Researcher: The target is the head decoration protein from Alphaproteobacteria.

Target sequence: MAQRSRYTPSGRAQASRRADARGKLPVNSVAPAITGTATEGETLSLSTGTWSNTPDAYARIWKRDGVVISGATGATYVLTENDVGAVISGSVKATNLGVSAVANSNVTDEVAAAE

Starting nanobody, numbered sequentially: QVQLQESGGGLVQAGGSLRLSCAASGNISSFRRLGWYRQAPGKERELVASIGRYGRTLYADSVKGRFTISRDNAKNTVYLQMNSLKPEDTAVYYCAAADPSSPPVYRYDASRMDYWGQGTQVTVSS

Backbone model:
Amino acid sequence: MAQRSRYTPSGRAQASRRADARGKLPVNSVAPAITGTATEGETLSLSTGTWSNTPDAYARIWKRDGVVISGATGATYVLTENDVGAVISGSVKATNLGVSAVANSNVTDEVAAAE
Amino acid sequence: QVQLQESGGGLVQAGGSLRLSCAASGNISSFRRLGWYRQAPGKERELVASIGRYGRTLYADSVKGRFTISRDNAKNTVYLQMNSLKPEDTAVYYCAAADPSSPPVYRYDASRMDYWGQGTQVTVSS
């Protein structure tokens, strides 16, 4: 019957699927980790750690003595003279379809001066 | 055994200066952090100033610009120069050190320090 095809309300089901398609919260099971030599001029790496719910994106922040280092958002960070004597840490924000959680890394030893 | 001994405390008028000294029995160049802490009656022990192996310093906001921490590795001594003293600086001042085996941290609250001196009284009269 052609009359039944005019009543094709797909919007509610689709809207419900779009609202329910929000990502599940990532849960950190292995913390992000900083590796590398804590010496001026050396490069540190920050891993994402391991997360549930298959994150589709990661964002990194690097910190000097707990204070965000402006502009340092990469997977690596090159130590400068401003870092000497400070400890370095970081955090990773994992996102799954717009839902995010943050985990903190280890803290490095105090950064040694270059020779 | 590391031993720390403070000296230089006393009674001083507001606006005056004192220099505290902390003599160590061990090699202070090996400690992760050295610091001065204070405790007023009825309050918890709080960080005043600390200094790391590479000379990086940290001050409590309440003393910044008035107090200076320094160290003399040859004399195994750490100092606190206290200028422009206020009555609210009245407290027992403690020298403390963090062992190099202790984990690094952002701040060296009293709970993170491994060795303590006996303390020296500083009294600032108005």
């Amino acid at each position: 019957m052609a009359q039944r095809s005019r009543y094709t309300p797909s919007g509610r089901a689709q809207a419900s699927r779009r609202a329910d398609a929000r990502g599940k919260l990532p849960v950190n099971s292995v913390a992000p980790a900083i590796t590398g030599t804590a010496t001026e001029g050396e490069t540190l790496s920050l891993s994402t750690g391991t997360w549930s719910n298959t994150p589709d994106a990661y964002a990194r922040i690097w910190k000097r003595d707990g204070v965000v280092i402006s502009g340092a958002t990469g997977a690596t960070y090159v130590l400068t003279e401003n870092d000497v004597g400070a400890v370095i840490s970081g955090s990773v924000k994992a996102t799954n379809l717009g839902v995010s959680a943050v985990a903190n890394s280890n803290v490095t030893d105090e950064v040694a001066a270059a020779e | 055994q590391v031993q720390l001994q403070e000296s230089g405390g006393g009674l001083v008028q507001a606006g005056g200066s004192l220099r505290l000294s902390c003599a160590a029995s061990g090699n202070i160049s090996s400690f992760r952090r050295l610091g001065w802490y204070r405790q007023a009656p009825g309050k918890e022990r709080e960080l005043v100033a600390s200094i790391g192996r590479y000379g990086r310093t940290l001050y409590a906001d309440s003393v910044k610009g008035r107090f200076t921490i320094s160290r003399d590795n040859a004399k195994n001594t750490v100092y606190l120069q206290m200028n422009s003293l206020k009555p609210e600086d009245t407290a027992v001042y403690y020298c403390a050190a963090a062992d190099p085996s202790s984990p690094p941290v952002y701040r060296y609250d009293a709970s993170r320090m491994d060795y303590w001196g006996q303390g020296t009284q500083v009294t600032v009269s108005s």

Modeller: All structures and binding effects here are predicted, not measured.

Researcher: How does the swap Y54H in the nanobody's CDR2 compare with the starting baseline?

Modeller: The start has no reliable pose, so Tyr54's partners are unknown. The candidate probably underperforms it, and with no settled pose either, offers no structural explanation.

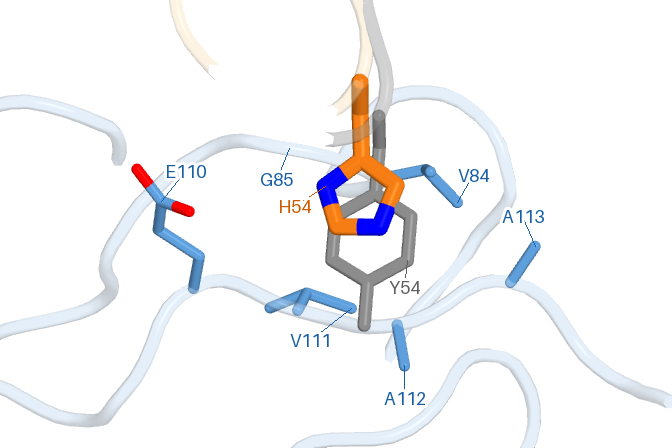
Y54H near target Val84, Gly85 and Glu110, with the old side chain gray, the new one orange and target residues blue. Each close-up shows one of several predicted models, with close polar atoms joined by dashes; a bond that most other predictions lack is treated as absent in the text.

Researcher: Is binding gained or reduced with G52I, also in CDR2?

Modeller: Gly52's contacts are likewise unknown. Predicted binding is reduced, and the pose stays uncertain. A branched side chain might crowd the loop.

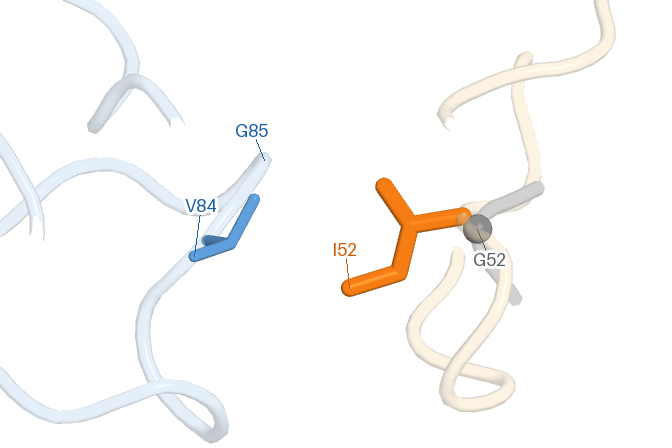
G52I near target Val84 and Gly85, with the old binder laid onto the new pose.

Researcher: What does Y108L in CDR3 do to the strength of the complex?

Modeller: Tyr108 has no established partner. The swap is predicted to weaken the complex, and no dependable pose shows why leucine would serve less well than the ring.

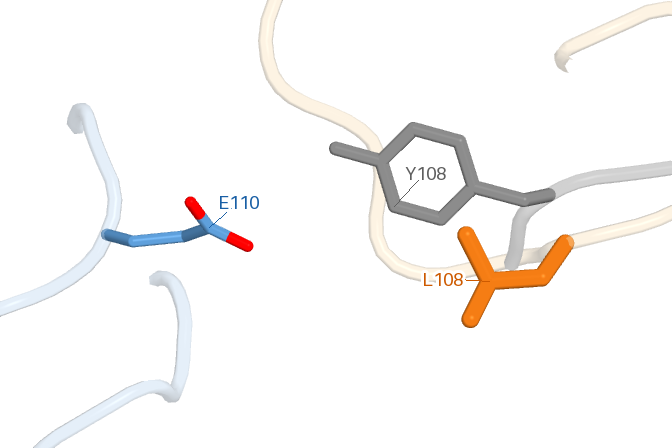
Y108L near target Glu110.

Researcher: What's the outcome of R33N, Y54W and P104W, one in each CDR?

Modeller: None of the old residues has known contacts. I expect a reduction in binding. The pose remains unresolved, and no single swap can be blamed.

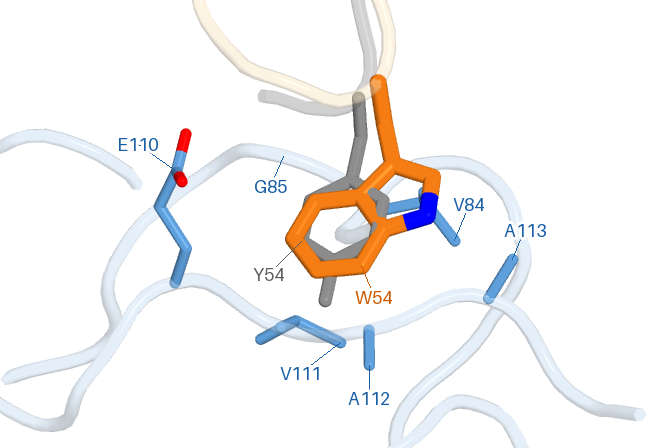
Y54W near target Val84, Gly85 and Glu110 to Ala113.

Researcher: Do G52S and R56G in CDR2, with Y106N in CDR3, favour binding or disfavour it?

Modeller: Again the original partners are unknown. Together the swaps disfavour predicted binding. Two large side chains go, but this candidate's placement is too uncertain to say whether that matters.

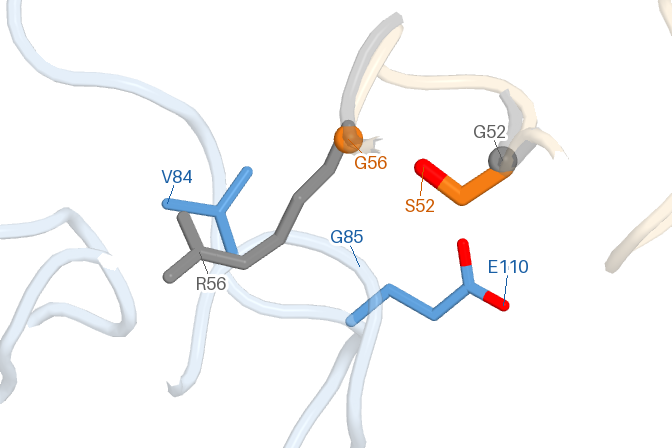
R56G and G52S near target Val84, Gly85 and Glu110, with the old binder laid onto the new pose.

Researcher: Does R56A alone make the nanobody bind better?

Modeller: Arg56 can't yet be placed against the target. The candidate is predicted to bind worse, still without a clear pose. Alanine may lack the reach or polar groups needed here.

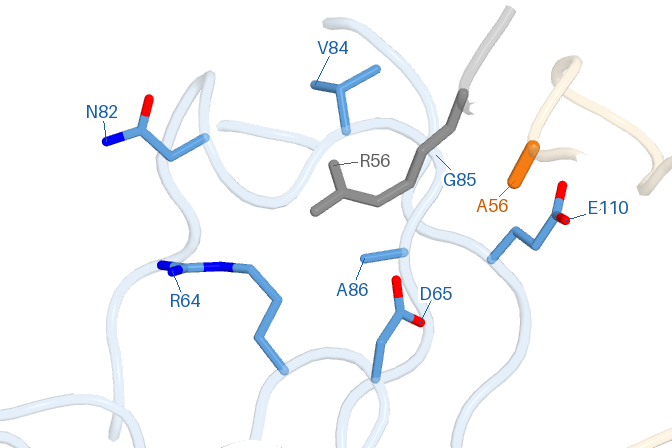
R56A near target Asp65, Asn82, Val84 and Glu110.

Researcher: How does R56L, replacing that same arginine, compare with the baseline?

Modeller: It probably underperforms, and its pose is equally doubtful. Greasy bulk alone apparently can't replace arginine.

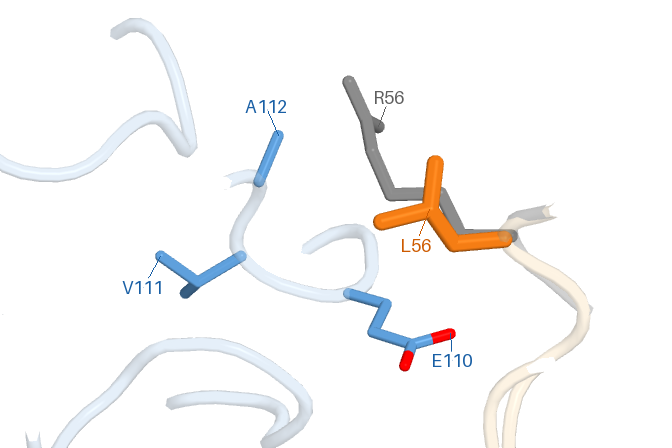
R56L near target Glu110, Val111 and Ala112, with the old binder laid onto the new pose.

Researcher: Is binding gained or reduced with R53A in CDR2?

Modeller: Arg53 has no defined contacts. Modelled binding is reduced. Losing a positive charge could matter, but no trustworthy pose confirms it.

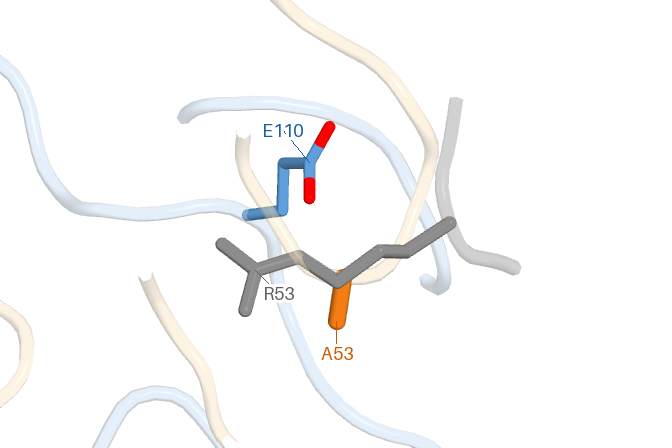
R53A near target Glu110.

Researcher: What does V105G in CDR3 do to the complex?

Modeller: Val105's partners are unknown too. The swap is predicted to strengthen the complex, and this candidate becomes the baseline. A credible pose appears, with Gly105 just grazing target Val87. So light a contact explains little; glycine may instead remove an obstruction or let the loop bend into place.

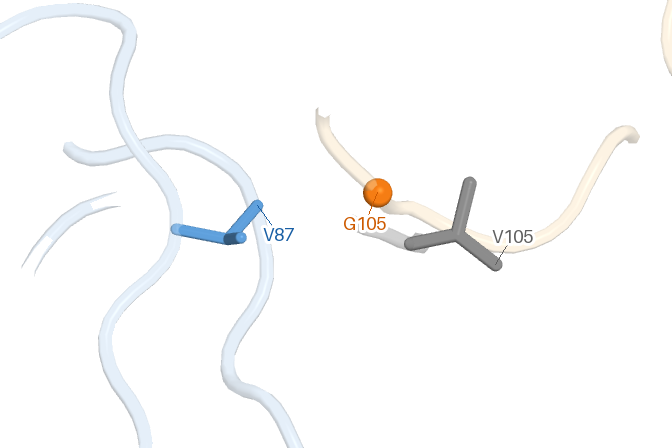
V105G near target Val87.

Researcher: What's the outcome of R56N, Y106R and Y108K?

Modeller: Arg56 hydrogen-bonds to the backbone of target Asn82 and Val84 and rests on Gly85 and Ala86. Tyr106 lies against target Asp65 and Gly66, while Tyr108 brushes Glu110. I expect a large reduction in binding. The pose dissolves, perhaps because several supports change at once.

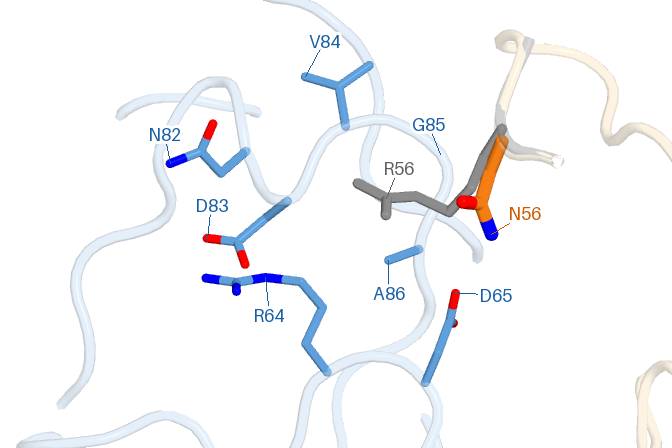
R56N near target Asn82 to Ala86, with the variant laid onto the earlier design's pose.

Researcher: Do R32Y in CDR1, R53Y and G105W favour binding?

Modeller: Both arginines form salt bridges with target Asp109 and Glu110, and Gly105 skims Val87. The combination strongly disfavours predicted binding, leaving no reliable pose. Neutral tyrosines can't keep those bridges, and tryptophan may crowd the loop, though the effects can't be separated.

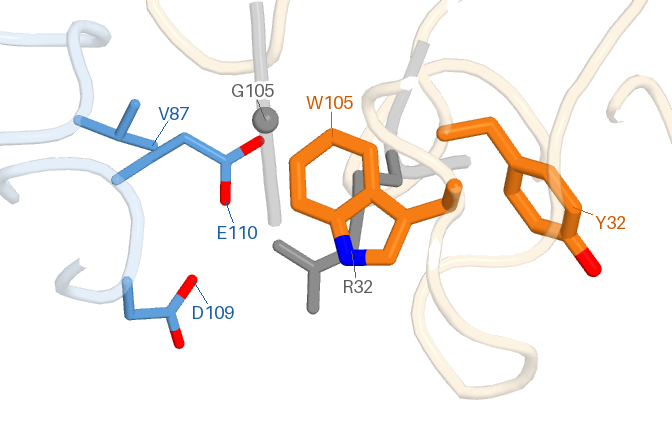
G105W and R32Y near target Val87, Asp109 and Glu110, with the variant laid onto the earlier design's pose.

Researcher: Does Y106F, at the tyrosine touching target Asp65 and Gly66, improve binding?

Modeller: No, predicted binding stays about the same, so the baseline stands. The pose does shift: without the hydroxyl, the ring settles against target Ile34, Thr35, Asn106, Val107 and Thr108. Nanobody Arg33 gains a salt bridge to target Asp109, and Arg53 and Tyr54 gain backbone hydrogen bonds to Glu110. But Arg32 loses its bridge to target Glu110, Tyr54 leaves Ala112, and Arg56 releases Asn82. The exchanges seem to cancel.

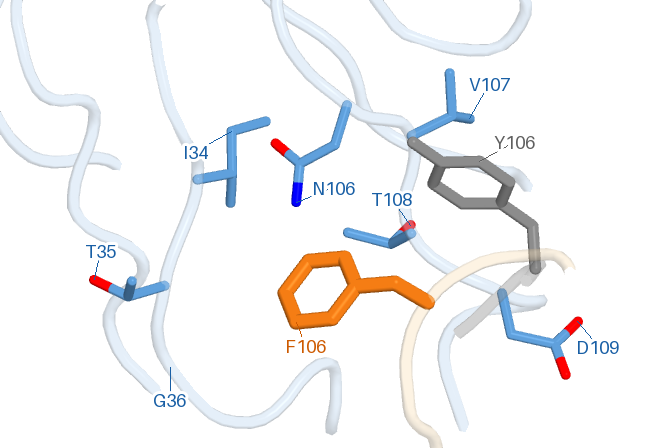
Y106F near target Ile34 to Gly36 and Asn106 to Asp109, with the old binder laid onto the new pose.

Researcher: How does Y108R compare with the baseline?

Modeller: Tyr108 makes only glancing contact with target Glu110. The candidate probably underperforms by a wide margin and has no settled pose. That contact hardly explains the loss. Since leucine also fares worse here, the ring may support CDR3's shape.

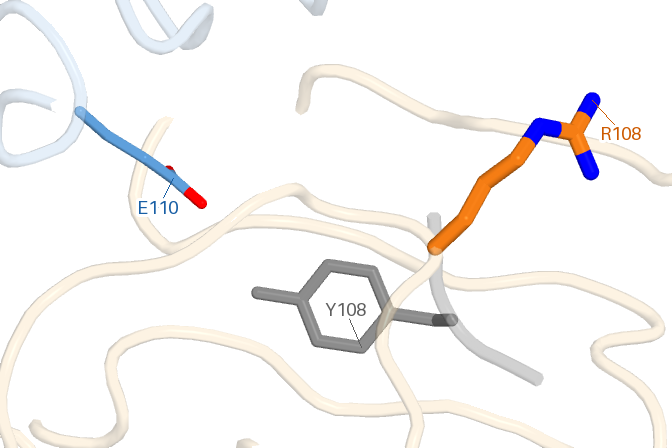
Y108R near target Glu110.

Researcher: Is binding gained or reduced with P104A?

Modeller: Pro104 sits against target Thr108 and Asp109. Predicted binding is sharply reduced, and the pose becomes uncertain. Proline's ring probably supplies both contact surface and a backbone restraint that alanine lacks.

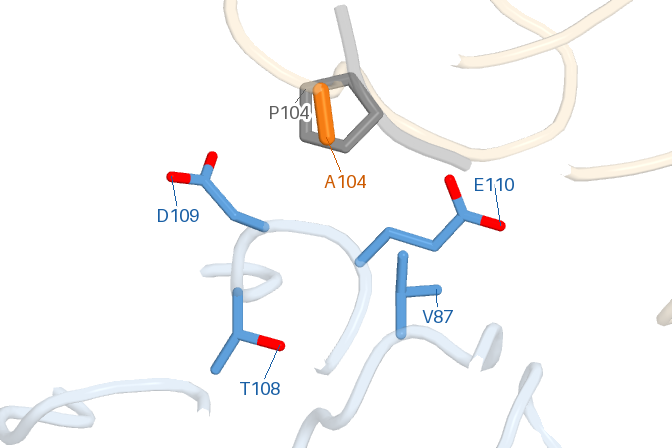
P104A near target Val87, Thr108, Asp109 and Glu110.

Researcher: What does Y106F paired with R107L do to the complex?

Modeller: Tyr106 still touches target Asp65 and Gly66, and Arg107 has no lasting contact. The pair is predicted to strengthen the complex, and both swaps enter the baseline.

The pose shifts, with the same trades elsewhere as for Y106F alone. Phe106 lies on target Ile34 and Asn106 to Thr108. Leu107 nestles against target Val107, Thr108 and Asp109, and forms a backbone-to-backbone hydrogen bond with that valine. Since Y106F alone is neutral, R107L appears to make the difference in this pairing, probably by adding nonpolar contact while the backbones pair.

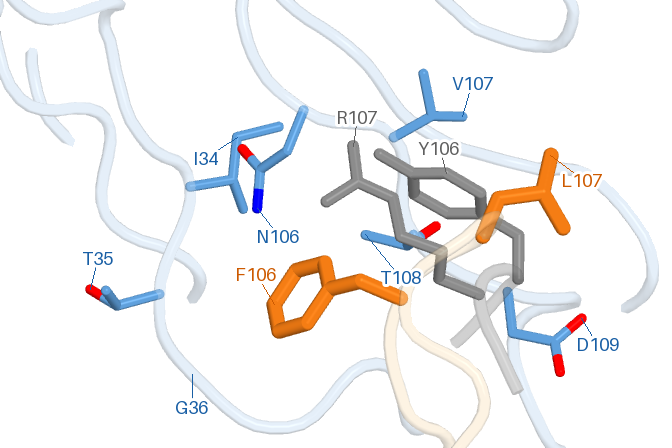
Y106F and R107L near target Ile34 to Gly36 and Asn106 to Asp109, with the old binder laid onto the new pose.

Researcher: What's the outcome of Y54K, R56V and L107D?

Modeller: Tyr54 covers target Val84, Gly85 and Glu110. Arg56 now forms a salt bridge with target Asp65 and leans on Val87 and Glu110. Both make backbone hydrogen bonds to that glutamate, while Leu107 holds target Val107 to Asp109. I expect a large reduction in binding, with no dependable pose left. Aspartate beside target Asp109 could be repelled, but the CDR2 swaps may also contribute.

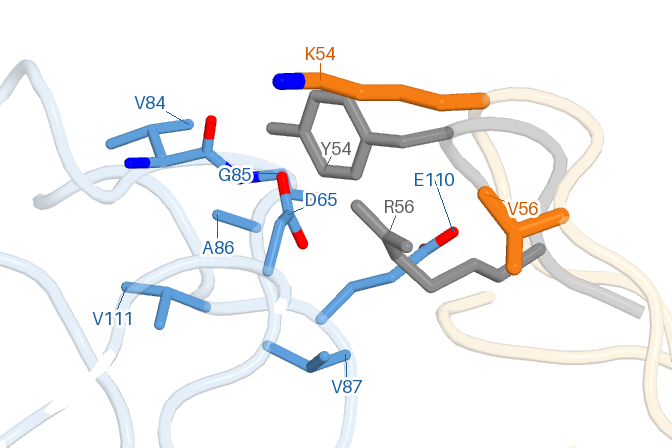
Y54K and R56V near target Asp65, Val84 to Val87 and Glu110, with the variant laid onto the earlier design's pose.

Researcher: Does Y54T, replacing the ring over target Val84, Gly85 and Glu110, favour binding or disfavour it?

Modeller: Neither, the prediction suggests, so Tyr54 stays. Thr54 touches and hydrogen-bonds to target Glu110, and Arg56 gains a salt bridge to it, while Gly55 and Arg56 lose their backbone bonds there. The new polar contacts may offset those losses and the missing ring.

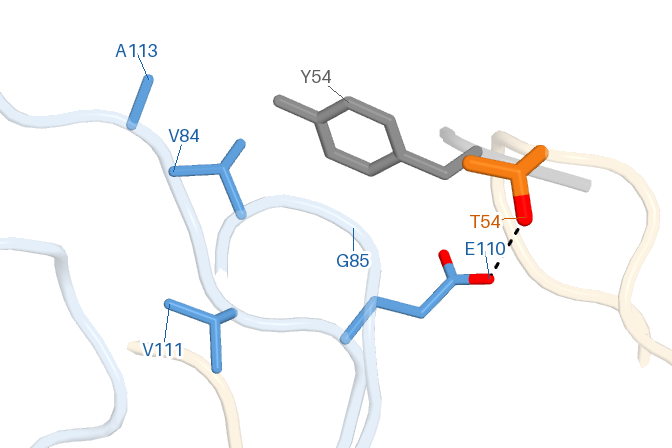
Y54T near target Val84, Gly85 and Glu110.

Researcher: Do L34V in CDR1, R56Y and S111G in CDR3 make it bind better?

Modeller: Leu34 and Ser111 have no steady partners on the target. Arg56 has its bridge to target Asp65 and its contacts with Val87 and Glu110. Predicted binding goes up, so all three swaps are kept.

Tyr56 gives up the bridge but still lies on target Val87 and Glu110, keeping the backbone hydrogen bond to the latter. Its broad ring may suit that surface, which would fit the poorer results with alanine and leucine, although those come from the starting design. Val34 and Gly111 make no steady contact but could adjust the loops, so no swap earns sole credit.

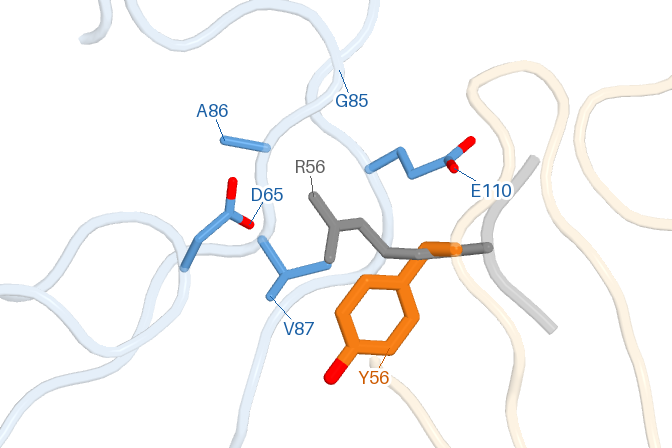
R56Y near target Asp65, Val87 and Glu110.

Researcher: Which design is best overall?

Modeller: That last candidate, carrying L34V, R56Y, V105G, Y106F, R107L and S111G. It is predicted to bind far better than the start, with moderate confidence in the interface.

Final sequence: QVQLQESGGGLVQAGGSLRLSCAASGNISSFRRVGWYRQAPGKERELVASIGRYGYTLYADSVKGRFTISRDNAKNTVYLQMNSLKPEDTAVYYCAAADPSSPPGFLYDAGRMDYWGQGTQVTVSS

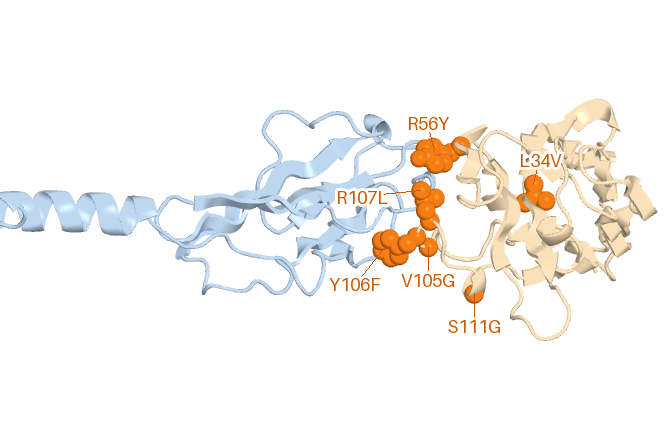
The whole final complex, with the target pale blue, the binder pale orange and side chains that differ from the start as orange spheres.

Researcher: What does this target want from a binder?

Modeller: The predictions favour engaging its acidic pair, Asp109 and Glu110, and the less polar surface alongside. Nanobody Arg32 and Arg33 supply positive charge for target Asp109. CDR2 positions 53 to 56 hold target Glu110 through backbone hydrogen bonds, with Tyr54 over target Val84 and Gly85, and Tyr56 over Val87. Threonine is tolerated at 54.

In CDR3, they favour proline at 104, now against target Ala38 and Ala112, glycine at 105, and nonpolar Phe106 with Leu107 along target Ile34, Thr35 and Asn106 to Asp109. Gly105 and Leu107 pair their backbones with those of target Asp109 and Val107, respectively.

They argue against alanine at nanobody positions 53, 56 or 104, isoleucine at 52, histidine at 54, leucine at 56, and leucine or arginine at 108. Bulk at 105 and an acid at 107 also look risky, though tryptophan and aspartate appear there only alongside other swaps.